# Predicted Effects of Mutations in an Antibody Fv Against a Desulfacinum YlxR Domain-Containing Protein

The target was the YlxR domain-containing protein from Desulfacinum, of which the sequence below may be a single domain.

Target sequence: MGRTHHIPHRTCLVCRSRQPKATLLRLALDERGRVVPDPRQVHPGRGAYVCRDCLGGLAFDRRIQRAFRGRATSLSPLLQRWIGDRDETPPDGGFQEDTQP

Starting antibody Fv, heavy chain then light chain, each numbered sequentially: VH: QVQLVQSGAEVKKPGSSVKVSCKASGGSFSLKTTSWVRQAPGQGLEWMGGILAKAGIKNYAQKFQGRVTITADESTSTAYMELSSLRSEDTAVYYCARMEYSVSPETGLFSAFLDIWGQGTTVTVSS VL: QSALTQPASVSASPGQSITISCTGTSSNIGRYDSVSWYQQHPGKAPKLLIFDVSKRPSGVSHRFSGSKSGNTASLTISGLQAEDEADYYCSSLVRVDRLVFGTGTKVTVL

All structures and binding effects described here were computed by models, not measured, and should not be read as experimental findings.

## Heavy-chain CDR-H1 and the Arg40 side of CDR-H3

It was through heavy-chain leucine 31 to phenylalanine and proline 105 to serine that the starting design was modified, and its predicted affinity for the target fell sharply. In the parent sequence, Leu31 in CDR-H1 made only slight contact with target Ser17, Gln19 and Asp53, while Pro105 in CDR-H3 lay just within reach of target Arg40. No reliable placement was predicted for the mutant, so its new contacts could not be described. The slight contacts in the parent sequence do not explain so large a predicted loss, and the two mutations were not separated. Neither was carried forward.

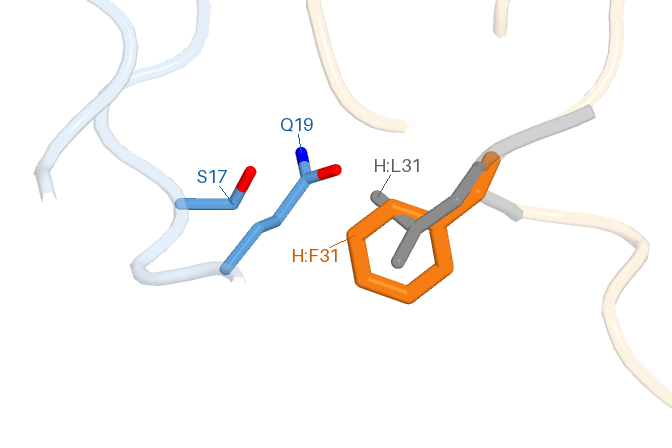
Close-up of heavy-chain leucine 31 to phenylalanine, with target Ser17 and Gln19; the old side chain is gray, the new one orange and the target residues blue. The close-ups each come from a single predicted structure, whose polar contacts are dashed; only those that persist from model to model count as bonds in the text.

## Light-chain CDR-L3 and CDR-L1

The light-chain arginine 95 to glutamate variant's predicted affinity for the target decreased greatly. Arg95, in CDR-L3, had rested against target Ile83 and Arg86, and its side chain had hydrogen-bonded to the backbone of target Gly84. It did so despite the nearby positive charge of Arg86. Glutamate might have been expected to pair with that arginine, but no dependable binding arrangement was predicted. A likely reason is that the shorter glutamate could not replace the reach of arginine. The parent sequence was kept.

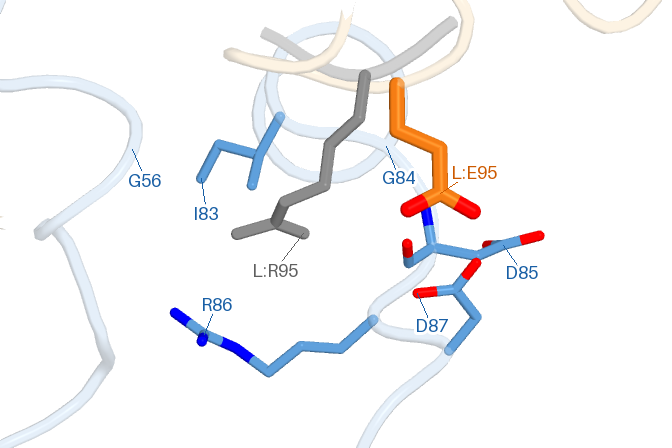
Close-up of light-chain arginine 95 to glutamate, laid onto the earlier design's pose, with target Gly56, Ile83, Gly84, Asp85, Arg86 and Asp87.

Predicted engagement of the target by the light-chain tyrosine 32 to methionine, valine 96 to leucine variant waned. In the parent sequence, Tyr32 in CDR-L1 covered target Trp82 and hydrogen-bonded to its backbone through its side chain. Met32 kept only a slight contact with target Arg81. Leu96, in CDR-L3, still met target Leu55 and Ile83 and added Trp82, but its backbone hydrogen bond moved from Ile83 to Trp82. The binder also shifted, losing the heavy-chain Gly108 backbone hydrogen bond to Trp82 and the light-chain Arg31 contact with Arg81. The loss of the aromatic Tyr32 side chain from Trp82 probably contributed, although the paired mutations left its share uncertain. Neither was retained.

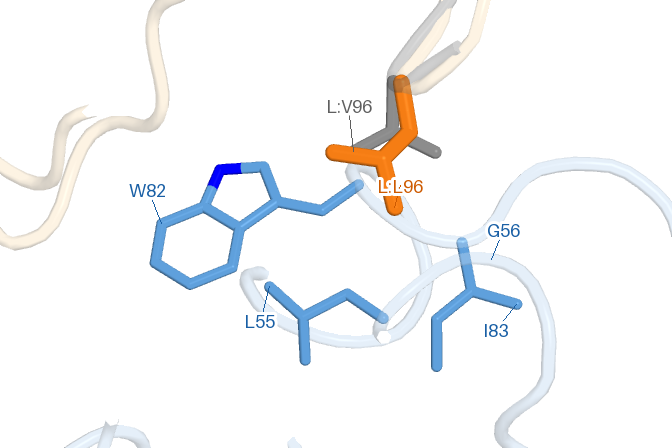
Close-up of light-chain valine 96 to leucine, with the old binder laid onto the new pose and target Leu55, Gly56, Trp82 and Ile83.

## The center of CDR-H3

If heavy-chain tyrosine 101 to lysine and phenylalanine 110 to isoleucine were made, binding to the target was predicted to be comparable. Tyr101 had lain against target Arg52 and Asp53. Lys101 kept contact with Asp53, hydrogen-bonded to its backbone through the side chain, and made a backbone hydrogen bond to Arg52. Ile110 kept the contact of Phe110 with target Trp82 but gave up those with Arg52 and Leu55. As the binder shifted, heavy-chain Lys32 gained a salt bridge with Asp53, while Thr33 lost both its backbone and side-chain hydrogen bonds to that residue. These exchanges may have roughly balanced. The parent sequence remained the starting design.

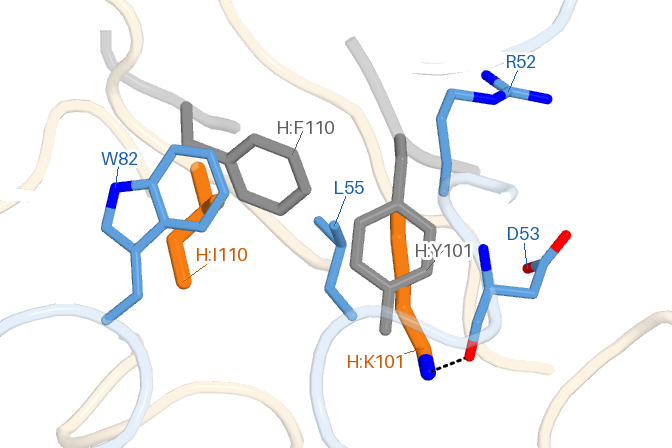
Close-up of heavy-chain tyrosine 101 to lysine and phenylalanine 110 to isoleucine, with target Arg52, Asp53, Leu55 and Trp82.

It was through heavy-chain leucine 109 to glutamine and light-chain arginine 31 to proline that the binder was next modified, and its predicted affinity for the target rose. Leu109, in CDR-H3, had touched target Trp82 only lightly; Gln109 did the same and also brushed Leu78. Arg31, in CDR-L1, had lain along target Arg81 despite their like charges, whereas Pro31 made no lasting contact. In the shifted arrangement, light-chain Val96 gained contact with Trp82 and a backbone hydrogen bond to it, but heavy-chain Gly108 and light-chain Tyr32 lost their hydrogen bonds there. The closer fit of nonpolar Val96 against Trp82 may have helped, but neither mutation could be credited alone. Both were carried into the new parent sequence.

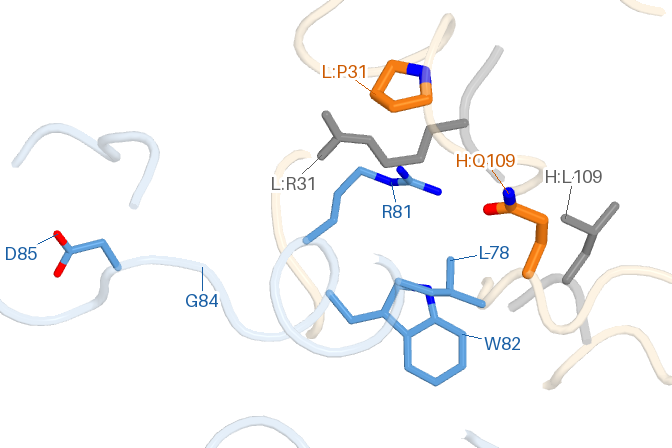
Close-up of light-chain arginine 31 to proline and heavy-chain leucine 109 to glutamine, with target Leu78, Arg81, Trp82, Gly84 and Asp85.

## The nonpolar patch around Trp82

The light-chain valine 96 to aspartate variant's predicted affinity for the target decreased greatly. Val96 had filled space beside target Leu55 and Trp82 and shared a backbone hydrogen bond with Trp82. With aspartate, no credible placement of the binder was predicted. The probable reason is that a negative charge suited this nonpolar site poorly. Val96 was kept.

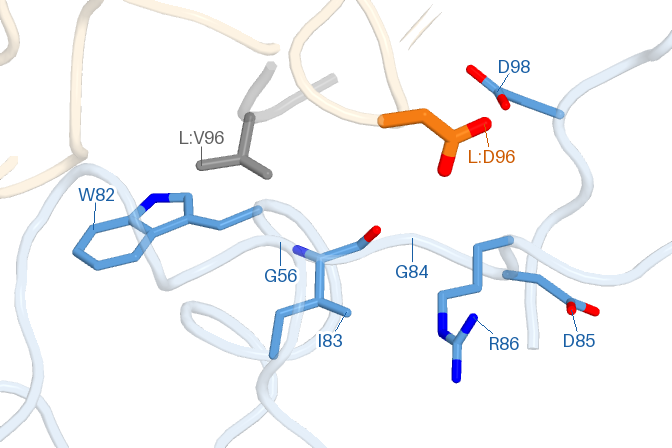
Close-up of light-chain valine 96 to aspartate, laid onto the earlier design's pose, with target Gly56, Trp82, Ile83, Gly84, Asp85, Arg86 and Asp98.

## CDR-H2, CDR-H3 and the Arg52–Asp53 site

Predicted engagement of the target by the heavy-chain leucine 52 to asparagine, tyrosine 101 to tryptophan variant waned severely. Leu52, in CDR-H2, had lain against target Asp53 and Cys54; Asn52 replaced this with a side-chain hydrogen bond to the Asp53 backbone. Trp101 kept the contact with Arg52 and reached Leu55, but left Asp53. The binder shifted, and Thr33 again lost its hydrogen bonds to Asp53, although Lys32 formed a salt bridge there. The larger tryptophan may have disturbed the fit, but this pair did not isolate its effect. The parent sequence stood.

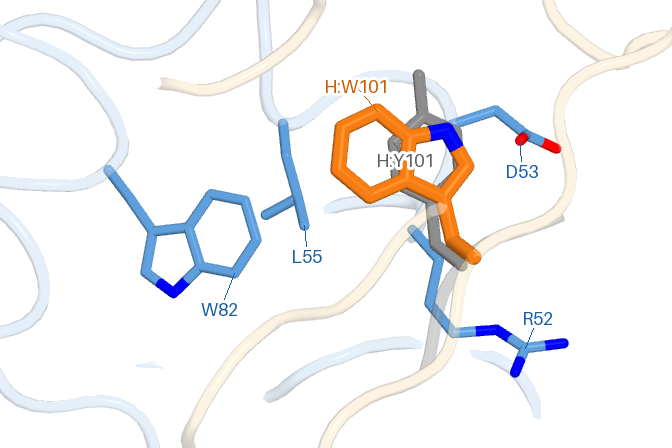
Close-up of heavy-chain tyrosine 101 to tryptophan, with target Arg52, Asp53, Leu55 and Trp82.

If heavy-chain lysine 58 to threonine and proline 105 to glutamate were made, binding to the target was predicted to be poorer. Neither Lys58, in CDR-H2, nor its threonine replacement made a lasting target contact. Pro105 had lain against target Arg40; Glu105 kept that contact and added a salt bridge. The contacts therefore do not explain the predicted loss, which came despite an apparently favorable charge pairing. Both mutations were set aside.

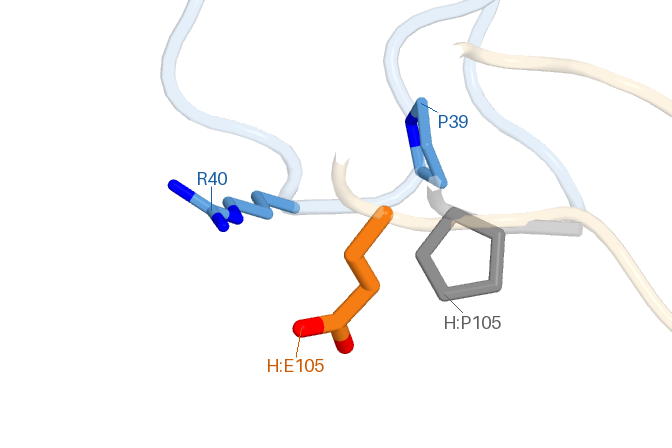
Close-up of heavy-chain proline 105 to glutamate, with target Pro39 and Arg40.

## CDR-H3 against Pro37, Leu78 and Trp82

It was through heavy-chain glycine 108 to methionine and phenylalanine 110 to isoleucine that the binder was modified, and its predicted affinity for the target rose. Gly108 had only grazed target Pro37, Leu78 and Trp82. Met108 settled against Pro37, Pro39 and Leu78, while Ile110 kept contact with Trp82 but gave up Leu55. The binder shifted, bringing heavy-chain Lys54 against target Ser17 and Pro105 against Pro39. The added nonpolar surface of methionine offers a plausible reason, although the separate contribution of Ile110 remained unknown. Both mutations joined the parent sequence, which already carried Gln109 and Pro31.

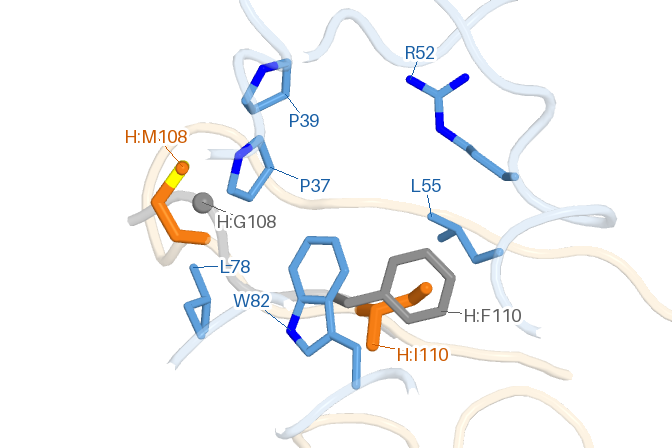
Close-up of heavy-chain phenylalanine 110 to isoleucine and glycine 108 to methionine, with target Pro37, Pro39, Arg52, Leu55, Leu78 and Trp82.

## CDR-H2 beside Asp53 and Cys54

The heavy-chain leucine 52 to asparagine variant's predicted affinity for the target was maintained. As before, asparagine exchanged the contacts of Leu52 with Asp53 and Cys54 for a side-chain hydrogen bond to the Asp53 backbone. The shifted binder lost the Thr33 backbone hydrogen bond to Asp53, as well as contacts from Lys54 to Ser17 and Ala55 to Cys15. The new polar contact may have offset these losses. The result also made Trp101 the likelier source of the earlier mutant's large predicted loss, although the two backgrounds differed. Leu52 was retained.

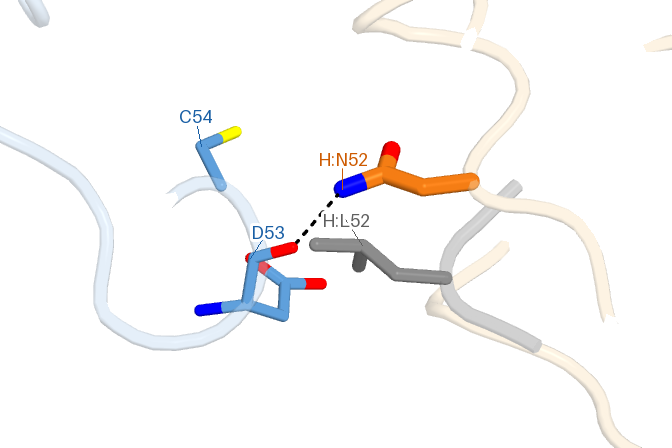
Close-up of heavy-chain leucine 52 to asparagine, with target Asp53 and Cys54.

## CDR-L1 beside Arg81

Predicted engagement of the target by the light-chain proline 31 to arginine variant intensified. Pro31 had made no lasting contact; Arg31 lay along target Arg81 and formed a backbone hydrogen bond to it. Light-chain Gly30 gained a similar backbone bond. Tyr32 and heavy-chain Met108 gained hydrogen bonds to Trp82, the former through its side chain and the latter through its backbone, while Val96 lost its own to that residue. The longer arginine side chain probably supplied useful surface despite the like charges. This mutation restored the original residue, suggesting that proline had not been the source of the earlier predicted gain, at least in this later background. Arg31 was carried forward.

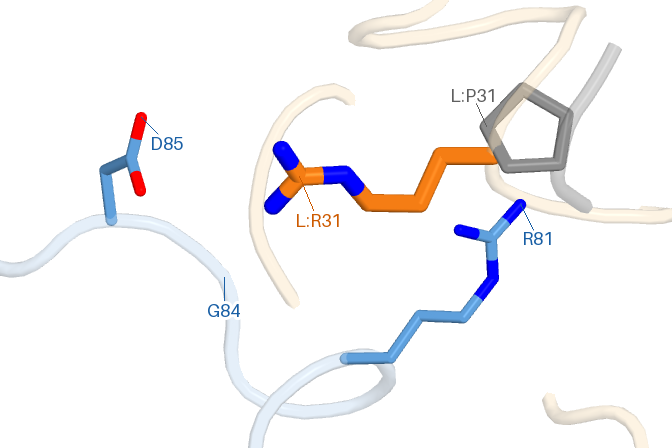
Close-up of light-chain proline 31 to arginine, with target Arg81, Gly84 and Asp85.

## Polar anchors in CDR-H1 and CDR-L3

If heavy-chain threonine 33 to leucine and light-chain arginine 95 to leucine were made, binding to the target was predicted to be much poorer. Thr33 had hydrogen-bonded to target Asp53 through both its backbone and side chain. Arg95 had touched Ile83, Gly84 and Arg86, with a side-chain hydrogen bond to the Asp85 backbone. No trustworthy arrangement was predicted for the mutant. Leucine cannot supply side-chain hydrogen bonds, which may account for part of the predicted loss, but the two sites were not separated. The parent sequence was unchanged.

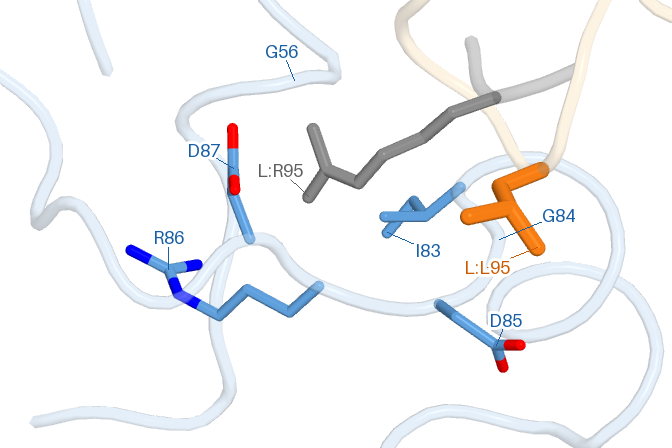
Close-up of light-chain arginine 95 to leucine, laid onto the earlier design's pose, with target Gly56, Ile83, Gly84, Asp85, Arg86 and Asp87.

## Tyr101 and its surroundings

It was through heavy-chain lysine 58 to methionine and tyrosine 101 to phenylalanine that the binder was modified, and its predicted affinity for the target fell. Lys58 had lightly touched target Asp92; Met58 instead skimmed Gly93 and Gly94. Phe101 kept the contacts of Tyr101 with Arg52 and Asp53. These small differences do not clearly explain the result or show which mutation was responsible. Neither was kept.

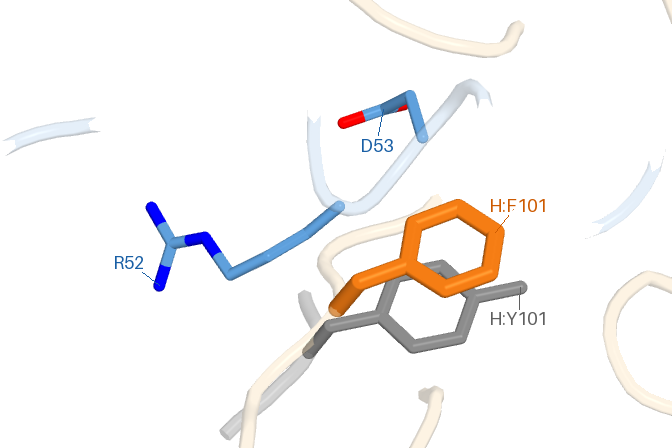
Close-up of heavy-chain tyrosine 101 to phenylalanine, with target Arg52 and Asp53.

The heavy-chain tyrosine 101 to aspartate variant's predicted affinity for the target decreased greatly. The parent tyrosine again lay against Arg52 and Asp53, but no dependable arrangement was predicted with aspartate. Repulsion between its negative charge and target Asp53 may have contributed, although nearby Arg52 could have partly offset it. Tyr101 remained.

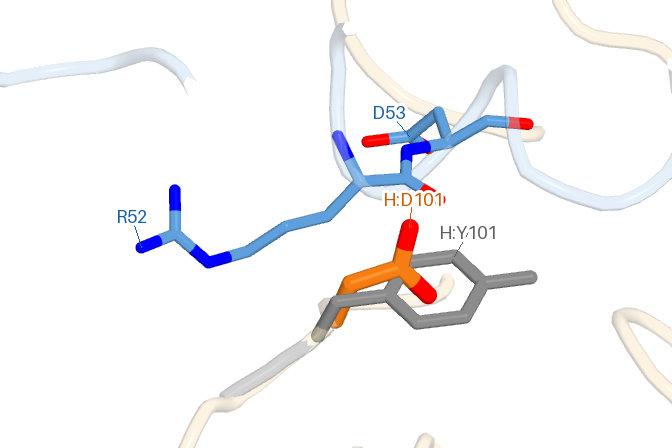
Close-up of heavy-chain tyrosine 101 to aspartate, laid onto the earlier design's pose, with target Arg52 and Asp53.

## CDR-H2 and CDR-L1 together

Predicted engagement of the target by the heavy-chain leucine 52 to isoleucine, light-chain tyrosine 32 to asparagine variant waned severely. Ile52 kept the contact of Leu52 with Asp53 but lost Cys54. Asn32 lost both the contact of Tyr32 with Trp82 and its side-chain hydrogen bond to the Trp82 backbone. The binder shifted, and light-chain Gly30 and Arg31 lost their backbone hydrogen bonds to Arg81. The small, nonaromatic asparagine was probably a poor substitute beside Trp82, but the pair did not isolate its effect. Both mutations were rejected.

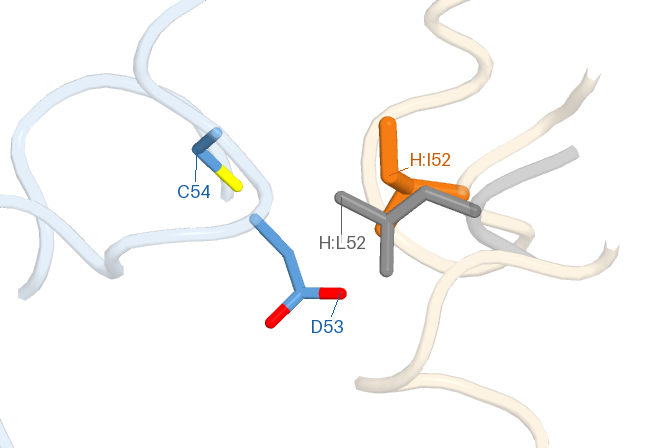
Close-up of heavy-chain leucine 52 to isoleucine, with target Asp53 and Cys54.

## The final design

The best design overall was the parent sequence carrying heavy-chain Met108, Gln109 and Ile110, with the original light-chain Arg31 restored. Its predicted binding was far better than that of the starting design.

Final design, heavy chain then light chain: VH: QVQLVQSGAEVKKPGSSVKVSCKASGGSFSLKTTSWVRQAPGQGLEWMGGILAKAGIKNYAQKFQGRVTITADESTSTAYMELSSLRSEDTAVYYCARMEYSVSPETMQISAFLDIWGQGTTVTVSS VL: QSALTQPASVSASPGQSITISCTGTSSNIGRYDSVSWYQQHPGKAPKLLIFDVSKRPSGVSHRFSGSKSGNTASLTISGLQAEDEADYYCSSLVRVDRLVFGTGTKVTVL

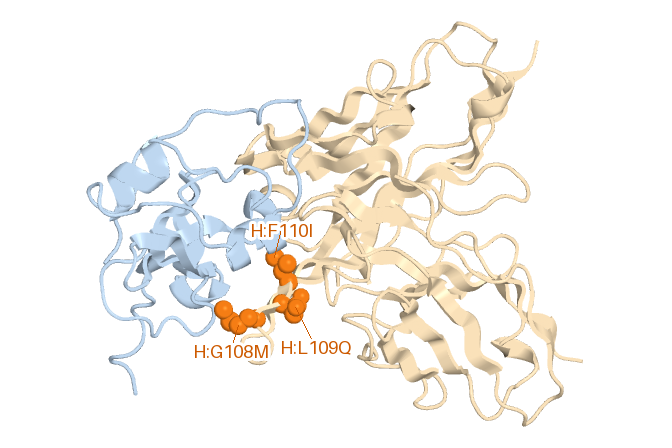
The whole final complex, with the target in pale blue, the binder in pale orange and the side chains that differ from the start shown as orange spheres.

## What this target wants from a binder

The predictions favor nonpolar side chains around target Trp82. Light-chain Val96 suited this patch, and aspartate there was strongly disfavored. Heavy-chain Met108 and Ile110 were favored together across Pro37, Pro39, Leu78 and Trp82, though not tested separately. Light-chain Tyr32 appears to be worth keeping for its aromatic surface and hydrogen bond; both replacements accompanied predicted losses, but each came with another mutation.

The predictions also favor long, basic side chains at two light-chain positions, even beside target arginines. Arg95 met Ile83 and Arg86 and hydrogen-bonded to nearby backbone; glutamate alone was strongly disfavored, and leucine was in a pair that fared equally badly. Arg31 was preferred to proline beside Arg81 when tested alone.

At the Arg52–Asp53 site, heavy-chain Tyr101 is the cautious choice. Aspartate was strongly disfavored, the pairs containing phenylalanine or tryptophan fared worse, and lysine was tolerated alongside Ile110. Thr33 offers hydrogen bonds to Asp53, but its importance was not isolated. Position 52 accepted either leucine or asparagine.

The case for keeping heavy-chain Pro105 and Lys58 is weaker, since their replacements were tested only in pairs. The glutamate result at position 105 nevertheless carries a useful warning: an added salt bridge did not ensure better predicted binding. For this target, the predictions favor preserving the nonpolar fit and the established polar contacts over adding charge for its own sake.